Reading a minibinder's interface with cytochrome c556

The starting design is a helical minibinder of 69 residues that rests its first and third helices against helices of its target, cytochrome c556.

Target sequence: MKKRLIALVVASLAFGTTASAQDDFSGALKARKGQFNILAINLGILGGMAKGETPYDAEAAQTAADTLVAVSMINQPPLFPAGSDNMSIEDTRAQPSVWDNREDFLAKWAGLGEAALKIQAAAGTGQEALGPMLGMLGGACKACHDNHRAPAG

Starting binder sequence: MSLREVAEALAKALSIDSSEDEIRRAFRRLAERLDEGDALFEFVLAFLEVIEPDVADEFERYYRRARRR

Predicted structure:
Amino acid sequence: MKKRLIALVVASLAFGTTASAQDDFSGALKARKGQFNILAINLGILGGMAKGETPYDAEAAQTAADTLVAVSMINQPPLFPAGSDNMSIEDTRAQPSVWDNREDFLAKWAGLGEAALKIQAAAGTGQEALGPMLGMLGGACKACHDNHRAPAG
Amino acid sequence: MSLREVAEALAKALSIDSSEDEIRRAFRRLAERLDEGDALFEFVLAFLEVIEPDVADEFERYYRRARRR
């Protein structure tokens, strides 16, 4: 009786349950990267118009701005599961503060949403509106990175 | 040179998950590929100065060096 129980415990430990923990986060990491890719594509569209690389088109500018707002509405907590911080796994710079100061993290993401809403209101009004709005968006990105992304080096 | 390449580099800088090396490599490649007098250079530099000032400095140096060959 006792020998069978000991063998089961040893077998459980031998299968290396720690190896699967890294795989549990691959979907969330892909989703986090994907939302930033969508932001980047639309930021590039607006920036290209702002600087004259492409002709200003009010409808295209509006559609890009609408997309920034849509991304800002993505529910963040499921993309940041517990244990997916830079102290616990590779392939992220997300600091523990994303979890330990969750209120500030969500406030910074909401700040991105506030910037996106202002861009949405202004992007279709003319090329001149795009430069200042993109600077404001950059400030919102920096505000989150300063508190919640591990510093370089 | 396309907006796609600019977007690929910007996505690295915007992401909470990109390593410092990934970001620096992306903008080095972008700087070497952009055309002289490119409006996209001015946009990217201005945006990077807000969110990644050290990368912005390197990006500008690589861009200027590629023009001095």
């Amino acid at each position: 009786m006792k020998k069978r129980l000991i063998a089961l415990v040893v077998a459980s430990l031998a299968f290396g349950t720690t190896a699967s923990a890294q795989d549990d986060f691959s979907g969330a990491l892909k989703a986090r990267k994907g939302q930033f890719n969508i932001l980047a594509i639309n930021l590039g569209i607006l920036g290209g118009m702002a600087k004259g690389e492409t002709p200003y088109d009010a409808e295209a500018a509006q559609t890009a701005a609408d997309t920034l707002v849509a991304v800002s509405m993505i529910n963040q907590p499921p993309l940041f599961p517990a244990g997916s911080d830079n102290m616990s796994i590779e392939d992220t710079r997300a600091q523990p503060s994303v979890w330990d100061n969750r209120e500030d993290f969500l406030a910074k993401w909401a700040g991105l949403g506030e910037a996106a809403l202002k861009i949405q209101a202004a992007a279709g009004t003319g090329q001149e509106a795009l430069g200042p709005m993109l600077g404001m968006l950059g400030g919102a990105c920096k505000a989150c990175h300063d508190n919640h992304r591990a510093p370089a080096g | 040179m396309s907006l796609r390449e600019v977007a690929e580099a910007l996505a690295k800088a915007l992401s909470i998950d990109s390593s410092e090396d990934e970001i620096r490599r992306a903008f080095r490649r972008l700087a070497e590929r952009l055309d002289e007098g490119d409006a996209l250079f001015e946009f990217v530099l201005a945006f990077l100065e807000v969110i990644e000032p050290d990368v912005a400095d390197e990006f500008e140096r690589y861009y200027r060096r590629a023009r001095r060959r």

In the binder's first helix, Leu14 sits among target Phe36, Leu39, Ala40 and Cys141. In the following loop, Ile16 hydrogen-bonds backbone to backbone with target Arg93 and Ala94. The third helix lays Phe43 and Phe47 over target Leu43 and nearby glycines.

All structures and binding effects here are predicted by a model, and none is an experimental finding. Each mutant carries swaps in the binder and is compared with the parent sequence, the best design so far.

What does p.Leu14Ser/p.Ala39Glu do, given that Leu14 occupies that nonpolar patch and Ala39 rests against target Lys51 and Glu53? It is predicted to weaken binding greatly, and no reliable bound arrangement emerges. Serine probably leaves the patch uncovered, and glutamate may repel target Glu53, though neither swap is tested alone.

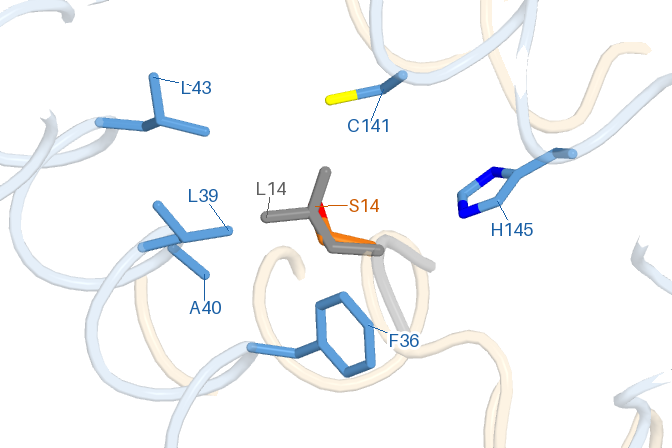
The p.Leu14Ser swap near target Phe36, Leu39, Ala40 and Cys141, with the old side chain gray, the new one orange and target residues blue. Here and below, any dashes link polar atoms that lie close in one sampled model; a bond that most other predictions lack is treated as absent in the text.

How does p.Ala11Gly/p.Glu52Tyr fare, where Ala11 touches target Asn37 and Glu52 forms a salt bridge with target Arg149? Predicted binding is much weaker. Both new residues only graze the target, and that bridge is lost, although binder Glu20 gains one with target Arg93. Glycine offers less surface and tends to loosen helices, which may contribute.

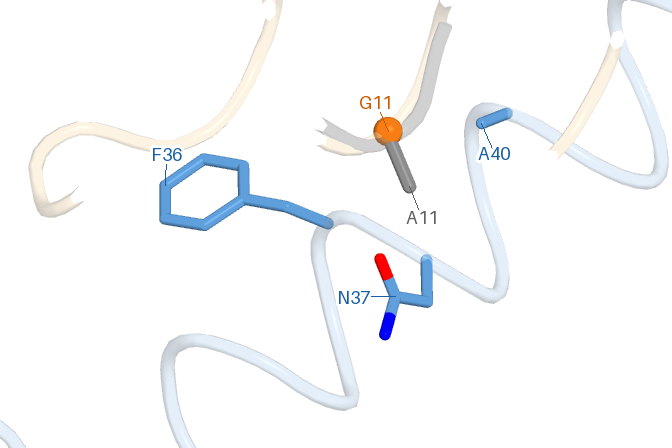
The p.Ala11Gly swap beside target Phe36, Asn37 and Ala40.

Binder Ala7, Leu10 and Ser15 touch target Ile41, Leu43 and Phe36, respectively, while binder Asp38 has no lasting partner. What follows from p.Ala7Leu/p.Leu10Val/p.Ser15Glu/p.Asp38Arg? The mutant is predicted to weaken binding sharply. Its placement is too uncertain to reveal contacts, but valine suits helices less well than leucine, and Glu15 could bring a charge against an aromatic ring.

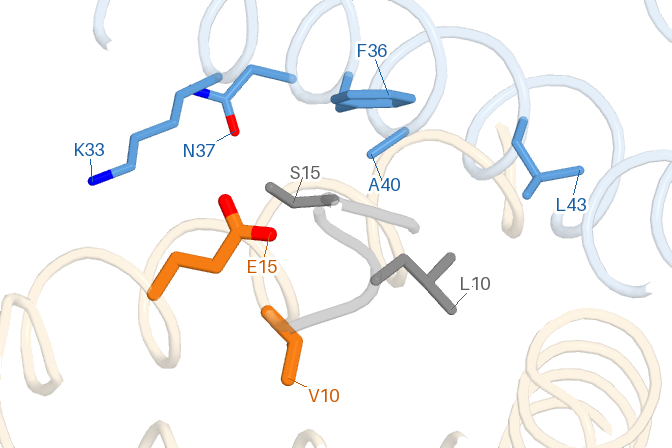
The p.Ser15Glu/p.Leu10Val swaps overlaid on the parent's pose, near target Phe36 and Leu43.

What about p.Glu20Asp/p.Val50Ile, with Glu20 lying against target Ala152 and Val50 against target Gly138? This pair is predicted to strengthen binding, and the mutant becomes the parent sequence. Asp20 keeps the same partner, while Ile50 reaches target Gly135 as well as Gly138. Glycines leave a helix's backbone exposed, so a slightly larger nonpolar side chain plausibly covers it better, though Asp20 may also help.

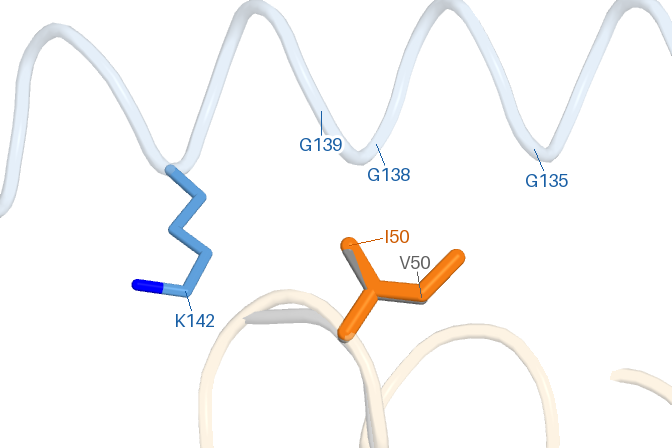
The p.Val50Ile swap beside target Gly135, Gly138, Gly139 and Lys142.

Binder Phe43 covers target Leu43, Gly47 and Lys51, while binder Ala7, Leu14 and Glu52 retain their starting partners. Where does p.Ala7Tyr/p.Leu14Val/p.Phe43Ser/p.Glu52Gln lead? Modelled binding weakens severely, with no dependable fit. Shrinking positions 14 and 43 probably strips nonpolar surface from both contacting helices, and glutamine lacks the charge to pair with target Arg149.

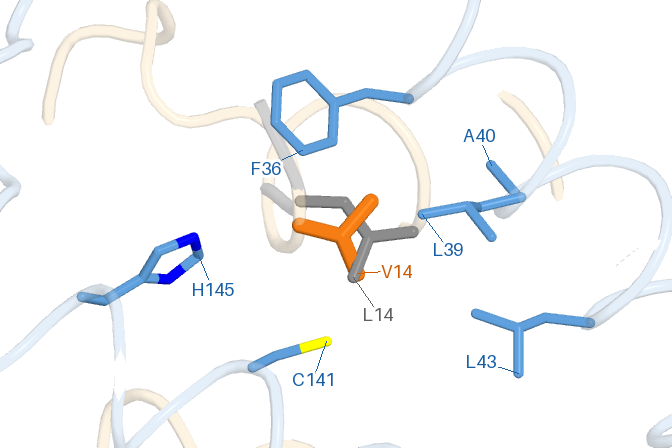
The p.Leu14Val swap among target Phe36, Leu39, Ala40 and Cys141.

What happens with p.Leu3Tyr/p.Ile16Glu/p.Asp17His/p.Leu40Trp? Leu3 grazes target Gly44 and Ile45, Ile16 nestles against target Phe36 and Phe80, Asp17 pairs with target Arg32, and Leu40 touches target Glu53. The swaps are predicted to weaken binding greatly, leaving the complex uncertain. Likely costs include a charge in isoleucine's aromatic surroundings and the loss of aspartate's salt bridge.

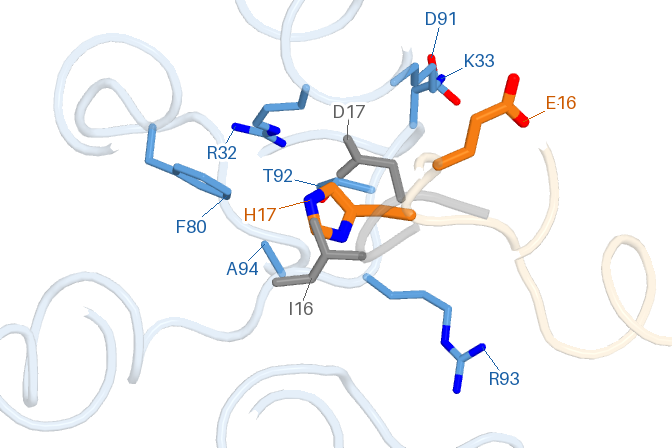
The p.Ile16Glu/p.Asp17His swaps overlaid on the parent's pose, near target Arg32, Phe80 and Thr92.

Binder Asp38 now lies near the like charge of target Glu53, binder Leu14 and Ser15 share target Phe36, and binder Ile50 covers the target's glycines. How does p.Leu14Ile/p.Ser15Glu/p.Asp38Glu/p.Ile50Ala compare? Much weaker binding is predicted, without a settled placement. Alanine presumably gives up that coverage, isoleucine's branching may fit poorly at position 14, and Glu38 keeps the negative charge.

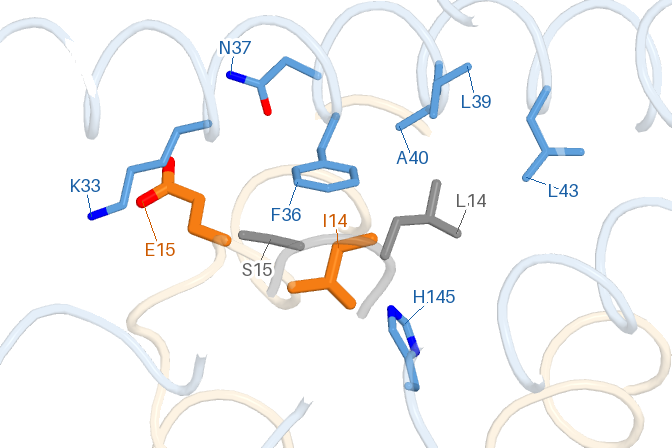
The p.Leu14Ile/p.Ser15Glu swaps overlaid on the parent's pose, near target Phe36, Ala40 and His145.

What comes of p.Leu3Gln/p.Ser15Gln/p.Ser18Trp/p.Glu52Trp? Leu3 only brushes the target, as Ser18 does at target Arg93, while Ser15's backbone and Glu52's side chain both engage target Arg149. The combination is predicted to weaken binding substantially. No trustworthy structure explains why, though larger residues replacing both serines could crowd the loop.

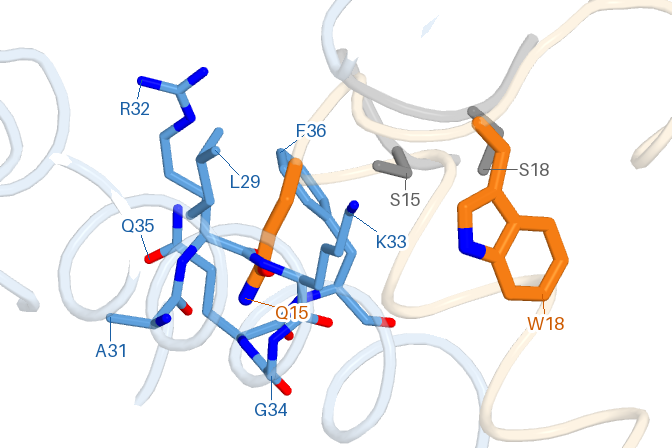
The p.Ser15Gln/p.Ser18Trp swaps overlaid on the parent's pose, near target Arg32, Lys33 and Phe36.

Binder Ala13 hydrogen-bonds through its backbone to target Arg149, which binder Ile16 also touches alongside its aromatic partners. What is the effect of p.Ala13Glu/p.Ile16Tyr? Predicted binding falls steeply, and the binder finds no clear seat. Tyrosine may be too bulky to preserve the loop's backbone pairing, but Glu13 could share responsibility.

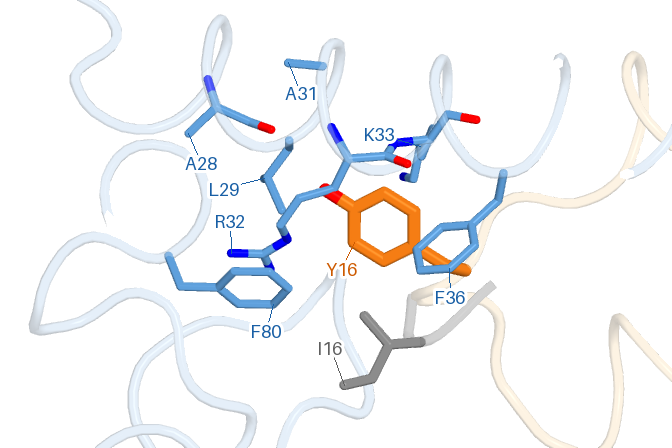
The p.Ile16Tyr swap overlaid on the parent's pose, near target Arg32, Phe36 and Phe80.

And p.Ile16Tyr/p.Asp17Ser/p.Ser19Asp/p.Phe47Leu? Ile16 and Asp17 hold the target loop around Thr92 and Arg93, Ser19 skims that arginine, and Phe47 covers target Leu43 and Gly138. This mutant is predicted to weaken binding greatly. Its contacts are unresolved, but it plausibly combines a crowded loop, a missing salt bridge and reduced packing by the third helix.

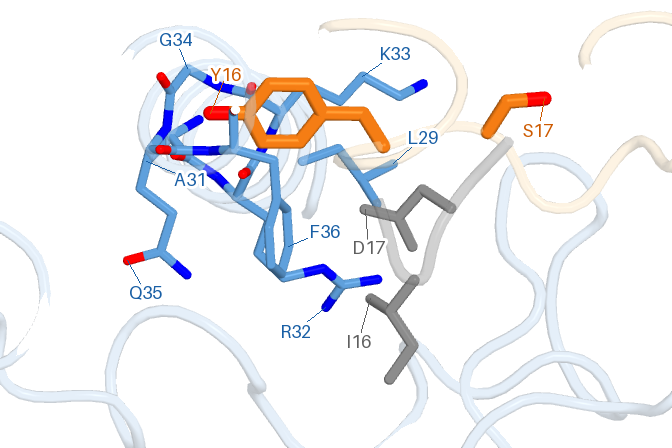
The p.Ile16Tyr/p.Asp17Ser swaps overlaid on the parent's pose, near target Arg32, Lys33 and Phe36.

Binder Arg4, Gly37 and Ala46 have no consistent target partners, and binder Asp38 sits near target Glu53. What does p.Arg4Glu/p.Gly37Arg/p.Asp38Pro/p.Ala46Glu bring? It is predicted to strengthen binding, and all four swaps join Asp20 and Ile50 in the parent sequence. Arg37 forms a salt bridge with target Glu53, and Glu46 with target Lys51, while Glu4 and Pro38 make no lasting contact. Better charge matching is the likely reason, since a repulsion disappears as attractions appear, but no single swap can take the credit.

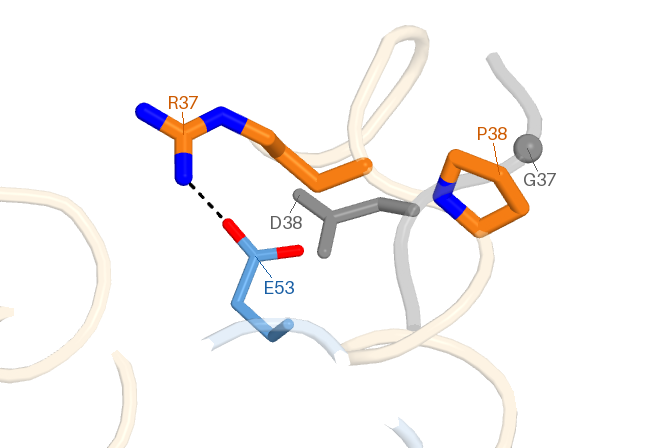
The p.Gly37Arg/p.Asp38Pro swaps near target Glu53, with the old binder overlaid on the new pose.

How does p.Leu3Thr/p.Ala7Asn/p.Phe47Tyr/p.Glu52His perform? Leu3 skims target Gly44 and Thr54, Ala7 meets target Ala40 and Ile41, Phe47 covers target Leu43 and Gly138, and Glu52 pairs with target Arg149. Binding is predicted to weaken considerably. Tyr47 gains a hydrogen bond to the backbone of target Gly138, but His52 only brushes target Arg149 and Asn7 loses target Ala40. The new bond may not repay the cost of putting polar groups against nonpolar surface.

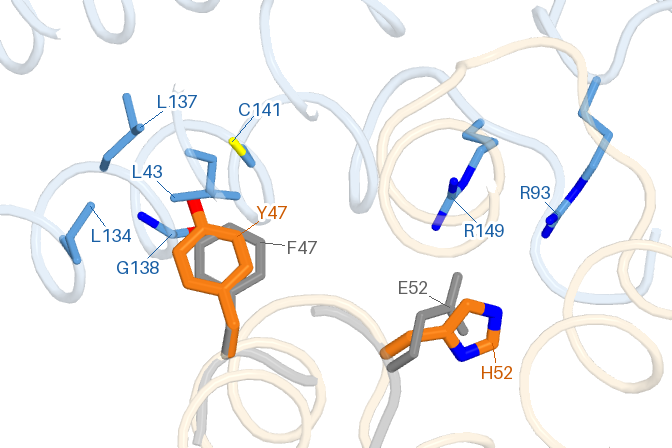
The p.Phe47Tyr/p.Glu52His swaps near target Leu43, Leu134, Gly138 and Arg149.

What results from p.Ser18Gln/p.Arg37Thr/p.Phe47Tyr/p.Ile50Glu? Ser18 grazes target Arg93, Arg37 pairs with target Glu53, and Phe47 and Ile50 converge on target Gly138. The model predicts far weaker binding and cannot place the binder reliably. Threonine cannot keep the salt bridge, and glutamate is probably costly to bury over glycines, even with target Lys142 nearby.

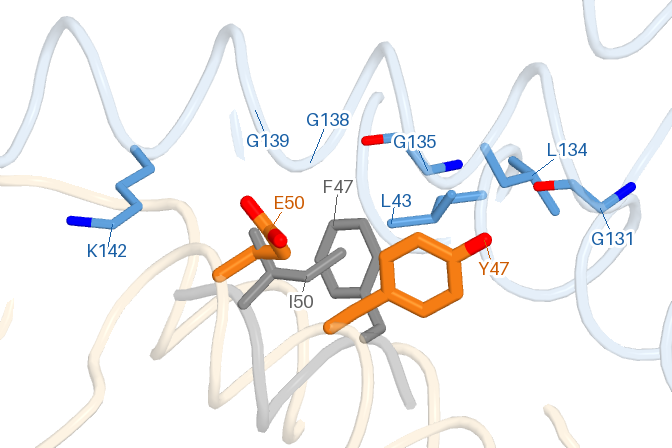
The p.Ile50Glu/p.Phe47Tyr swaps near target Leu43, Gly135, Gly138 and Lys142.

Binder Ala13 and Ile16 engage target Arg149, while binder Asp20 and Arg37 meet target Ala152 and Glu53, respectively. What of p.Ala13Leu/p.Ile16Tyr/p.Asp20Glu/p.Arg37Phe? A large loss of binding is predicted, with no convincing complex. Phenylalanine removes a charge pair, and every mutant carrying Tyr16 fares badly, which suggests a poor fit there without isolating it.

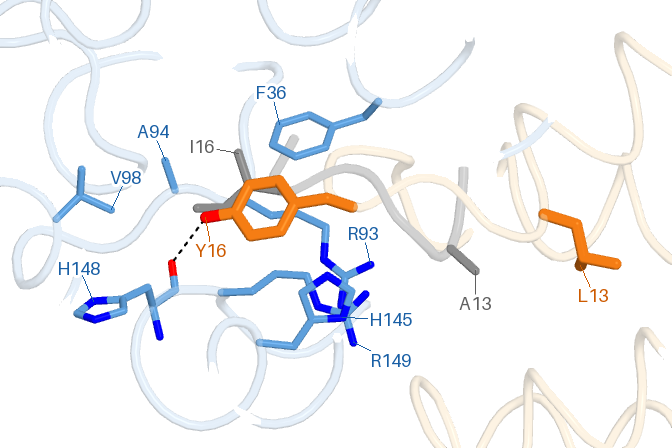
The p.Ile16Tyr/p.Ala13Leu swaps near target Phe36, Ala94, His145 and Arg149.

Where does p.Ser2Thr/p.Glu4Arg/p.Leu14Met/p.Glu52Tyr land? Ser2 and Glu4 lack stable partners, Leu14 touches target Ala40 and Cys141, and Glu52 pairs with target Arg149. Predicted binding is essentially unchanged, so the parent sequence stays. Met14 keeps leucine's contacts and adds target Leu39 and Leu43, while Tyr52 trades the salt bridge for a hydrogen bond to target Arg93. Flexible, nonpolar methionine seems a workable substitute. Tolerance of Tyr52 here also casts suspicion on Gly11 in the earlier pairing, although the backgrounds differ.

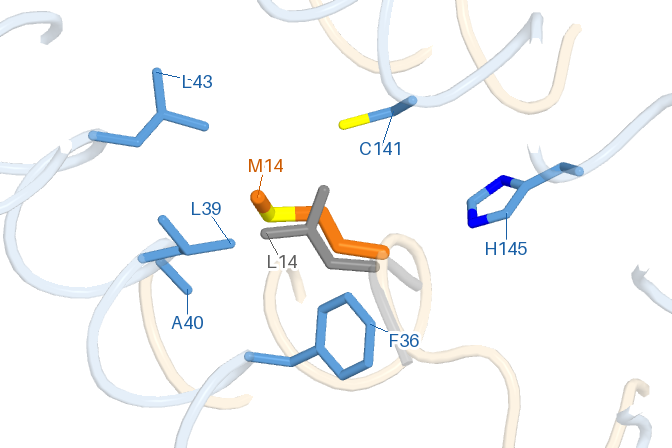
The p.Leu14Met swap among target Leu39, Ala40, Leu43 and Cys141.

What happens under p.Ala7Lys/p.Asp17His/p.Phe47Asn/p.Ile51Trp? Ala7 meets target Ala40 and Ile41, Asp17 bonds to target Arg32 and Thr92, and Phe47 and Ile51 rest on target Gly138. These swaps are predicted to weaken binding greatly, and the fit is undefined. Asparagine probably sacrifices the ring's packing, tryptophan and lysine may crowd close contacts, and histidine lacks aspartate's negative charge.

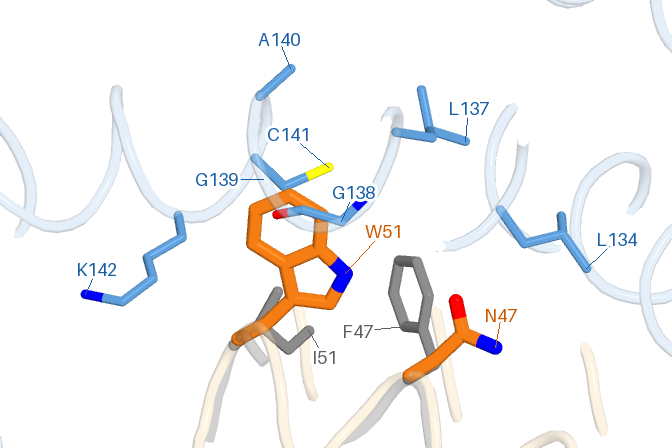
The p.Ile51Trp/p.Phe47Asn swaps overlaid on the parent's pose, near target Leu134, Gly138 and Lys142.

The best design overall carries p.Arg4Glu/p.Glu20Asp/p.Gly37Arg/p.Asp38Pro/p.Ala46Glu/p.Val50Ile. Together these swaps are predicted to strengthen binding greatly over the start, and the interface is modelled with confidence.

Final binder sequence: MSLEEVAEALAKALSIDSSDDEIRRAFRRLAERLDERPALFEFVLEFLEIIEPDVADEFERYYRRARRR

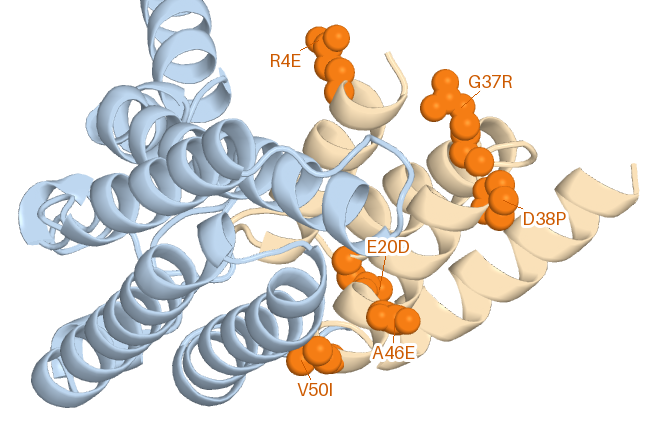
The whole final complex, with the target pale blue, the binder pale orange and side chains that differ from the start as orange spheres.

What does this target want from a binder? Because the swaps always come in groups, preferences at single positions remain inferences. The predictions favor a nonpolar center, with leucine or perhaps methionine at binder position 14 against target Ala40 and Cys141, supported by binder Ala7, Leu10 and Ala11. They favor phenylalanines at binder positions 43 and 47 and isoleucines at 50 and 51 to cover target Leu43 and the glycine-rich helix faces.

In the binder's loop, the predictions favor small Ser15, Ile16 with its backbone paired to the target, and Asp17 facing target Arg32. At the rim they favor complementary charges: binder Arg37 for target Glu53, binder Glu42 and Glu46 for target Lys51, and no acid at binder position 38. Binder Glu52 suits target Arg149 but appears replaceable in at least one setting. The changes to avoid, by these predictions, are shrinking the nonpolar anchors, making them polar or charged, and adding bulk to the loop at binder positions 15 to 18.